# Nanobody substitutions against an LprI-like domain

The target is the lysozyme inhibitor LprI-like N-terminal domain-containing protein from Novosphingobium sp. KN65.2.

Target sequence: MRAKNLGILGKVNPMAEPMTNYEMKVAQGEQLAVAETQLQSVLTDLESELSSLEIEALRQVQSQWRAYRDGLRNFAMRRYDGGTNASLAGIAAALQETRRRTNELLQEISDRTIERRP

Starting nanobody, numbered sequentially along the chain: QVQLQESGGGLVQPGGSLRLSCAASGFDSSINTMGWFRQAPGKEREFVAASWRRVRVSNYADSVKGRFTISTDNAKNTVYLQMNSLNSGDTAVYYCAASSSTNLYSTGPSDMDYWGQGTQVTVSS

In silico complex, binder last:
């Protein structure tokens, strides 16, 4: 077998520059942080359209949702024996669910705009 | 009938700036996203930036992040693209696009419902 251009085990530095598992973990972690900021911005904008009772209800849903997302992350990690592969799977699951939730809330804002038409 | 019209393209030196405008007419309340794509000769049309009309969320292609800024004037149904620190890789026809999609992360050309006719941006060395 032709030897690969490897640095540290699990890192790949070929001349074509594919990402290592560690580099993918860092990149996905940054994407998750951006997605979380986007979710918070959407929540802030949605809350500006809600009554006090609706805000309380939404915050209860978000608390339950975060527990669900953390469960999805943990479940995805169980496919591996730990290490970088488990972390990658967990971050990916959290990222996908965070984006899905954001899109769901954007749909709620869109629906409320349509319903307010005279 | 939704119609999009770009303006503001032109010739600029490397390191320079341009501001593109896209005026929309015939919009209805189902349009959620406006944005910009670009196409260089011999290449596929690629995402540049998008903004949601109802929330303060914008997305950018990695190649333009930090240099380009998308903004909107919802009273005029107009979206802008401020392009700074331009280089030869930014030379392309820039297209305004709009979508009824509520998916913030659908940034492919096939996800857009309406397109402008494009405006040429040329960065000459």
């Amino acid at each position: 077998m032709r030897a690969k251009n490897l640095g540290i085990l699990g890192k790949v530095n070929p001349m074509a520059e594919p990402m290592t598992n560690y580099e993918m973990k860092v990149a996905q972690g940054e994407q998750l942080a951006v997605a979380e900021t986007q979710l918070q911005s959407v929540l802030t904008d949605l809350e500006s359209e809600l009554s006090s009772l609706e805000i309380e209800a939404l915050r209860q849903v978000q608390s339950q949702w975060r527990a669900y997302r953390d469960g999805l992350r943990n479940f995805a990690m169980r496919r591996y024996d730990g290490g970088t592969n488990a972390s990658l799977a967990g971050i990916a699951a959290a990222l996908q669910e965070t984006r899905r939730r954001t899109n769901e809330l954007l749909q709620e804002i869109s629906d409320r705009t349509i319903e307010r038409r005279p | 009938q939704v119609q999009l019209q770009e303006s503001g393209g032109g010739l600029v030196q490397p390191g320079g700036s341009l501001r593109l405008s896209c005026a929309a007419s015939g919009f209805d309340s189902s349009i959620n996203t406006m944005g910009w794509f670009r196409q260089a000769p011999g290449k596929e049309r690629e995402f540049v930036a998008a903004s949601w009309r109802r929330v303060r969320v914008s997305n950018y292609a990695d190649s333009v992040k930090g240099r380009f800024t998308i903004s909107t004037d919802n009273a005029k149904n107009t979206v802008y693209l401020q392009m700074n620190s331009l280089n030869s890789g930014d030379t392309a026809v820039y297209y305004c696009a709009a979508s009824s999609s509520t998916n913030l992360y659908s940034t492919g050309p096939s996800d857009m419902d309406y397109w402008g006719q494009g405006t040429q941006v040329t960065v000459s060395s």

All structures and binding outcomes here are computed predictions, and none has been measured.

1. V57K+N103S sharply reduces predicted binding. In the starting nanobody, V57 in CDR2 rests against target Q38, while N103 in CDR3 hydrogen-bonds to the target's own N103. The variant has no reliable docked arrangement. A long, charged lysine may fit poorly in place of valine, or serine may be too short for the hydrogen bond.

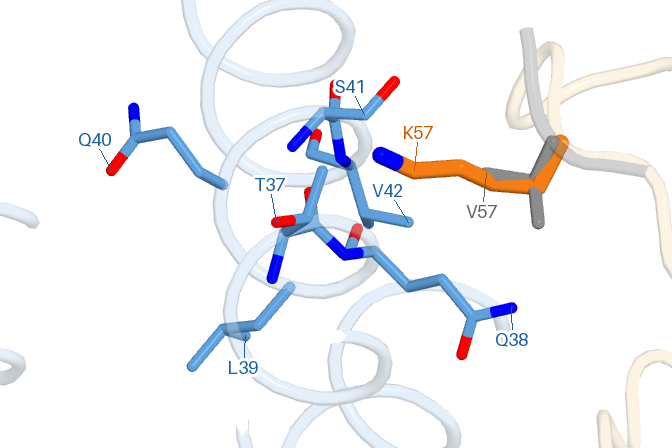
V57K, overlaid on the parent's pose near target Q38, S41 and V42, with the old side chain gray, the new one orange and target residues blue. Only one of the repeated predictions is pictured each time, with dashes for its possible hydrogen bonds; the description keeps to bonds found in a majority of the models.

2. With V55S+R56T in CDR2, predicted binding is improved. V55 lay against target D45 and L106, and R56 formed a salt bridge with D45. Now both new residues hydrogen-bond to D45, with T56 also keeping a backbone bond to it. Binder V57 gains contact with target V42 and L106, although binder R54 leaves target I109. Small hydroxyl side chains may suit the carboxylate while letting the loop settle closer. This becomes the parent sequence.

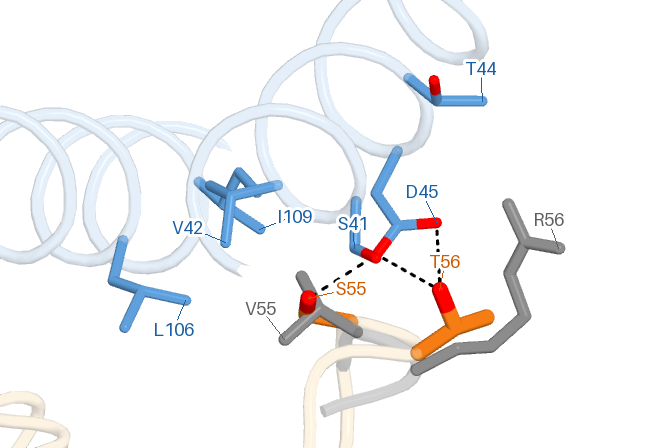
V55S+R56T beside target S41, V42, D45 and L106.

3. Predicted binding drops steeply with R54N+N59L, both in CDR2. R54 hydrogen-bonded to target T113 and N59 to target Q38, but the replacements only graze these residues. Asparagine probably lacks the reach, and leucine has no polar side-chain group. Binder R53 also ends up near the like-charged target R117. The parent sequence stays.

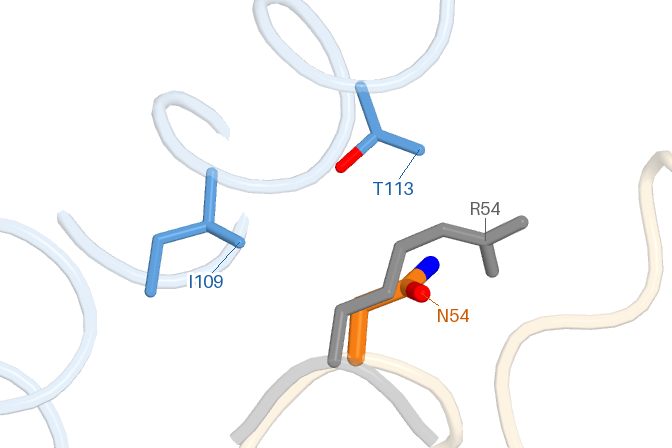
R54N with target I109 and T113.

4. R54Q+Y105N also leaves predicted binding much reduced. Q54 preserves arginine's hydrogen bond and packing with target T113. In CDR3, however, Y105 spanned target Q38, R99 and N103, hydrogen-bonding to Q38, whereas N105 reaches only R99. Losing the ring is the likelier cause, though binder R53 again approaches target R117.

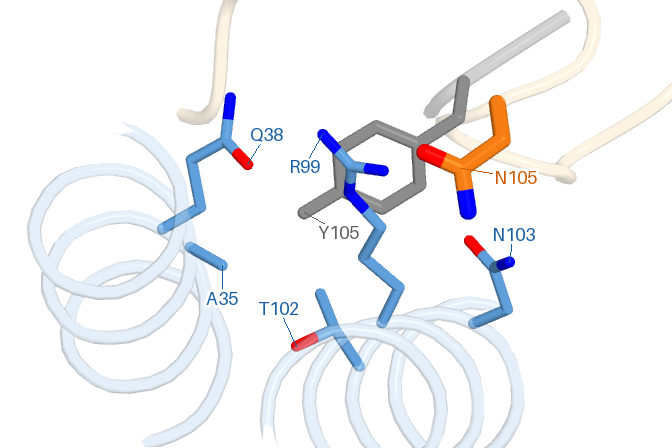
Y105N among target Q38, R99, T102 and N103.

5. For L104Q+Y105M in CDR3, predicted binding is greatly reduced. L104 touched target Q38 and bonded through its backbone to target N103, next to the broad contact made by Y105. The variant cannot be placed with confidence. Exchanging a hydrophobic residue and a flat ring for flexible chains plausibly weakens this patch.

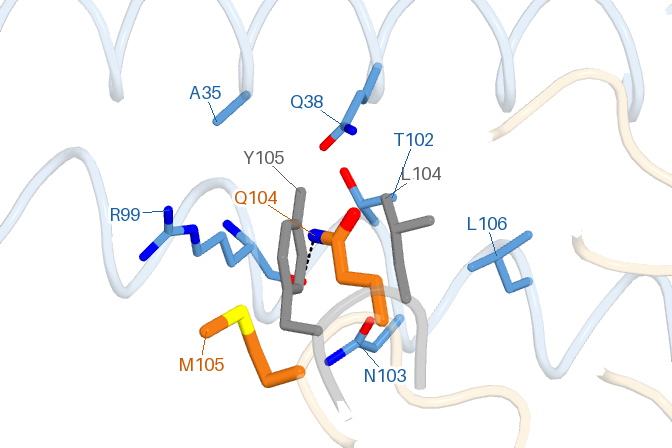
L104Q+Y105M near target Q38, R99, N103 and L106.

6. S55V+S58E in CDR2 leaves predicted binding essentially unchanged. V55 gives up serine's hydrogen bond to target D45 but lies against D45 and I109, while binder T56 and V57 lose some packing. Position 58 bonds to target Q38 through its backbone, which glutamate does equally well. The serine at 55 therefore seems dispensable, unless E58 compensates. The parent sequence is retained.

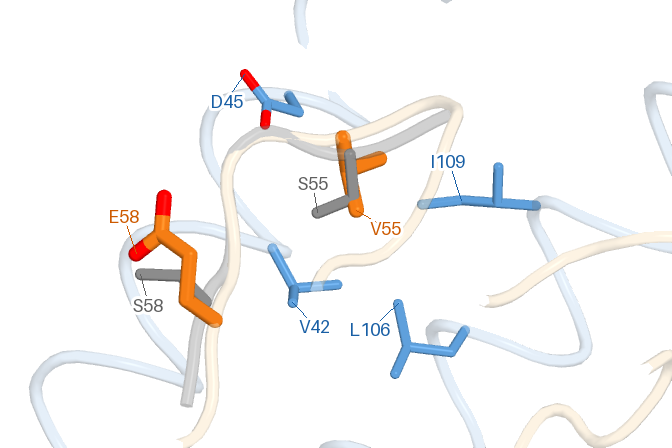
S55V+S58E, with target V42, D45, L106 and I109.

7. R54Y+L104H brings a large reduction in predicted binding. The parent's contacts from R54 to target T113 and from L104 to target Q38 and N103 give way to an uncertain pose. A rigid tyrosine may not follow arginine's path, and histidine may be too polar for position 104.

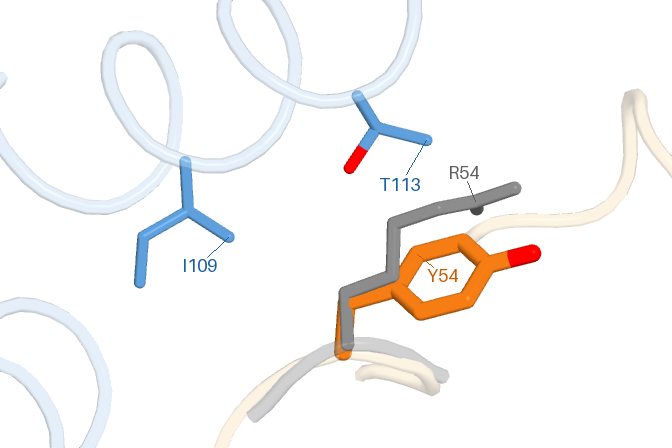
R54Y, overlaid on the parent's pose beside target I109 and T113.

8. Under S29Y+N103I, predicted binding falls far below that of the parent sequence. S29 in CDR1 only brushed target R117, whereas binder N103 made a hydrogen bond to target N103 that an isoleucine side chain cannot make. That loss is the more obvious suspect, but with no dependable model of the complex, the added bulk at 29 cannot be excluded.

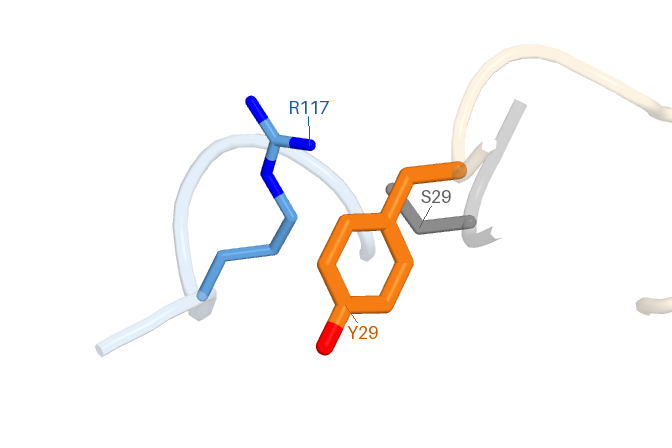
S29Y next to target R117.

9. V57H+N103H strongly reduces predicted binding, and no convincing pose emerges. In the parent sequence, V57 nestles among target Q38, V42 and L106, a largely nonpolar spot where a polar ring may fit badly. Histidine at 103 can hydrogen-bond, but perhaps not with the geometry that asparagine offers target N103.

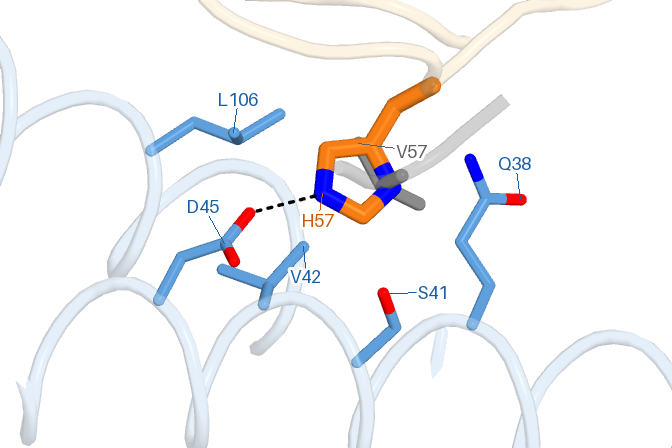
V57H among target Q38, V42 and L106.

10. Predicted binding is improved by W52H+T102S. In CDR2, H52 keeps tryptophan's contact with target L106 and adds a hydrogen bond to target S110. In CDR3, S102 still lies against target L106 and Q107, but its hydrogen bond moves from Q107 to S110. Binder L104 shifts from target Q38 to L106, and binder Y105 picks up target T102. Smaller side chains may let both loops sit more snugly on this helix, though their contributions cannot be separated. Both are carried into the new parent sequence.

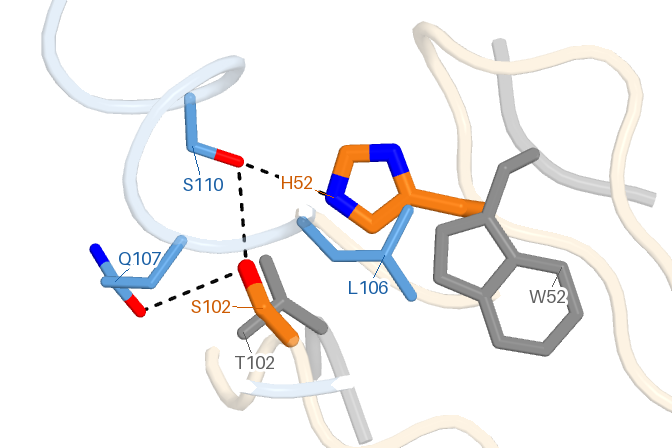
W52H+T102S facing target L106, Q107 and S110.

11. With N103Y+Y105R, predicted binding is heavily reduced and the binder's placement becomes unreliable. Binder N103 was paired with target N103, and Y105 covered target Q38, R99, T102 and N103. Tyrosine may be too large for the first role, and arginine would bring positive charge next to target R99.

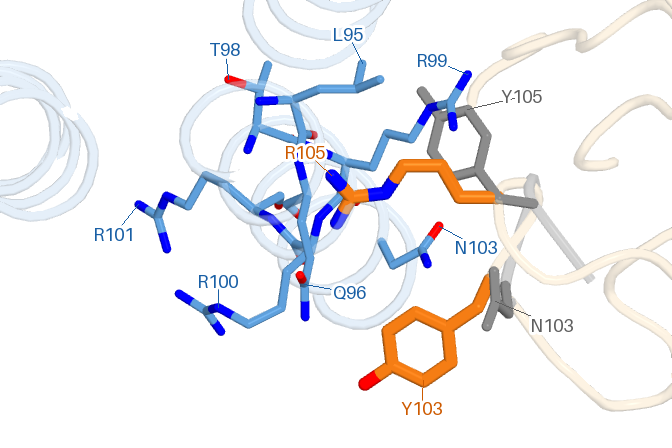
N103Y+Y105R, overlaid on the parent's pose near target R99, R100 and N103.

12. S55R+S102R lowers predicted binding markedly. The serines hydrogen-bonded to target D45 and S110, respectively, and the variant has no trustworthy pose. Although arginine at 55 could in principle pair with D45, one or both sites may lack room for so long a side chain.

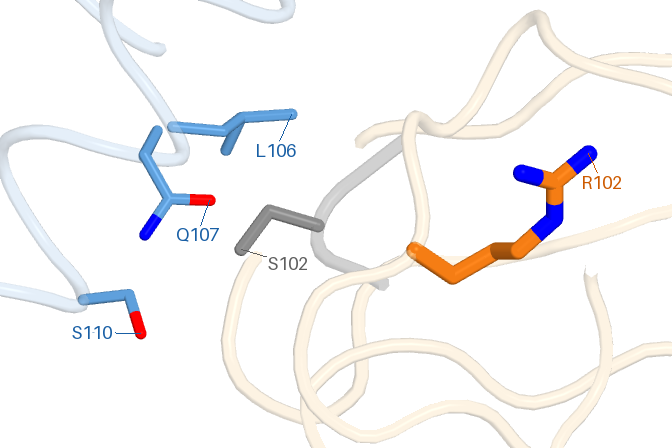
S102R beside target L106, Q107 and S110.

13. After S55T+Y105N, predicted binding is again far weaker, with no well-defined complex. Threonine retains the hydroxyl that S55 offered target D45, and the similarly shaped valine was tolerated in step 6. Suspicion thus falls on N105, which in step 4 covered little of tyrosine's footprint.

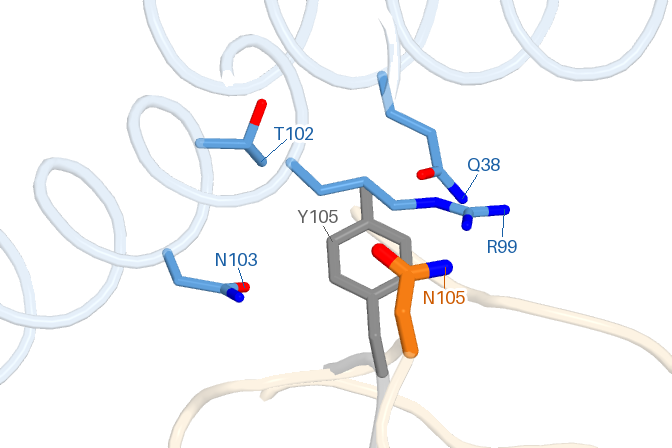
Y105N near target Q38, R99, T102 and N103.

14. S55R+Y105R causes a steep reduction in predicted binding. It removes the serine bonded to target D45 and the ring lying on target Q38, R99, T102 and N103, and the docking is again uncertain. Crowding at 55 or repulsion from target R99 could be responsible, but neither arginine is tested alone.

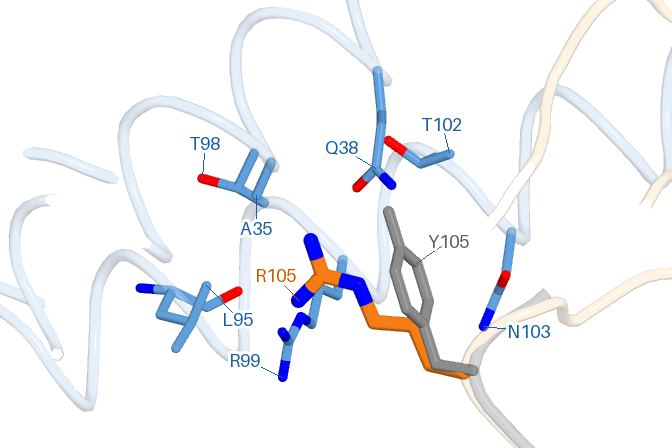
Y105R, overlaid on the parent's pose near target Q38, R99 and N103.

15. L104F+Y105F improves predicted binding. F104 keeps leucine's backbone bond to target N103 and its packing on target L106. F105 covers the same target residues as tyrosine without the hydrogen bond to Q38, suggesting that the ring matters more than the hydroxyl. Binder N59 bonds to Q38 and binder R54 gains contact with target S110, while binder N32 and H52 lose their bonds to S110 and binder S102 leaves target L106. Better hydrophobic packing is plausible, but these mixed changes do not fully explain the gain. Both substitutions are kept.

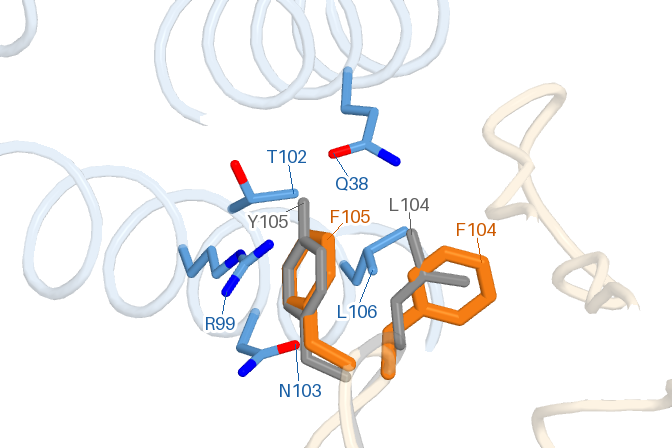
L104F+Y105F against target Q38, R99, T102, N103 and L106.

The best design comes from step 15 and carries W52H+V55S+R56T+T102S+L104F+Y105F. Its interface is confidently modelled, and its predicted binding is greatly improved over the start.

Final sequence: QVQLQESGGGLVQPGGSLRLSCAASGFDSSINTMGWFRQAPGKEREFVAASHRRSTVSNYADSVKGRFTISTDNAKNTVYLQMNSLNSGDTAVYYCAASSSSNFFSTGPSDMDYWGQGTQVTVSS

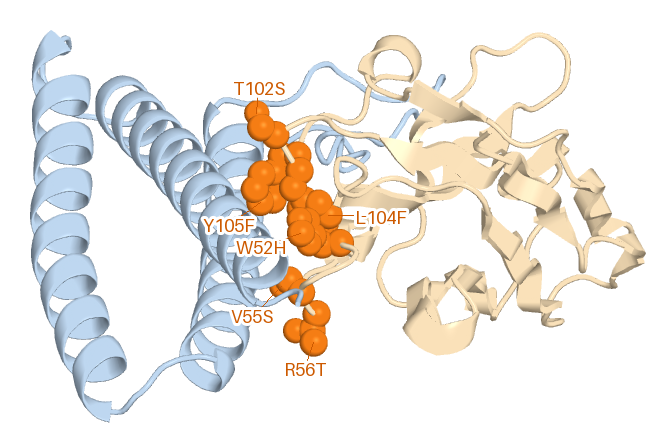
The final complex, with the target pale blue, the binder pale orange and side chains that differ from the start as orange spheres.

The predictions favor a binder that grips this helical surface with CDR2 and CDR3, though paired substitutions make each preference an inference. In CDR3, they favor an aromatic ring at 105 across target Q38, R99, T102 and N103, a hydrophobic residue at 104 against target L106, asparagine at 103 to bond with target N103, and a small residue at 102.

In CDR2, they favor histidine at 52 against target L106, a long polar side chain at 54 reaching target T113, and small residues at 55 and 56, with a hydroxyl at 56 for target D45. Valine at 57 fits among target Q38, V42 and L106, while the backbone at 58 and asparagine at 59 bond to Q38.

The changes to avoid are those that accompany large predicted losses: removing the ring at 105, replacing binder N103 or R54, placing larger polar residues at 57, putting polar residues at 104, and introducing arginine at 55 or 102.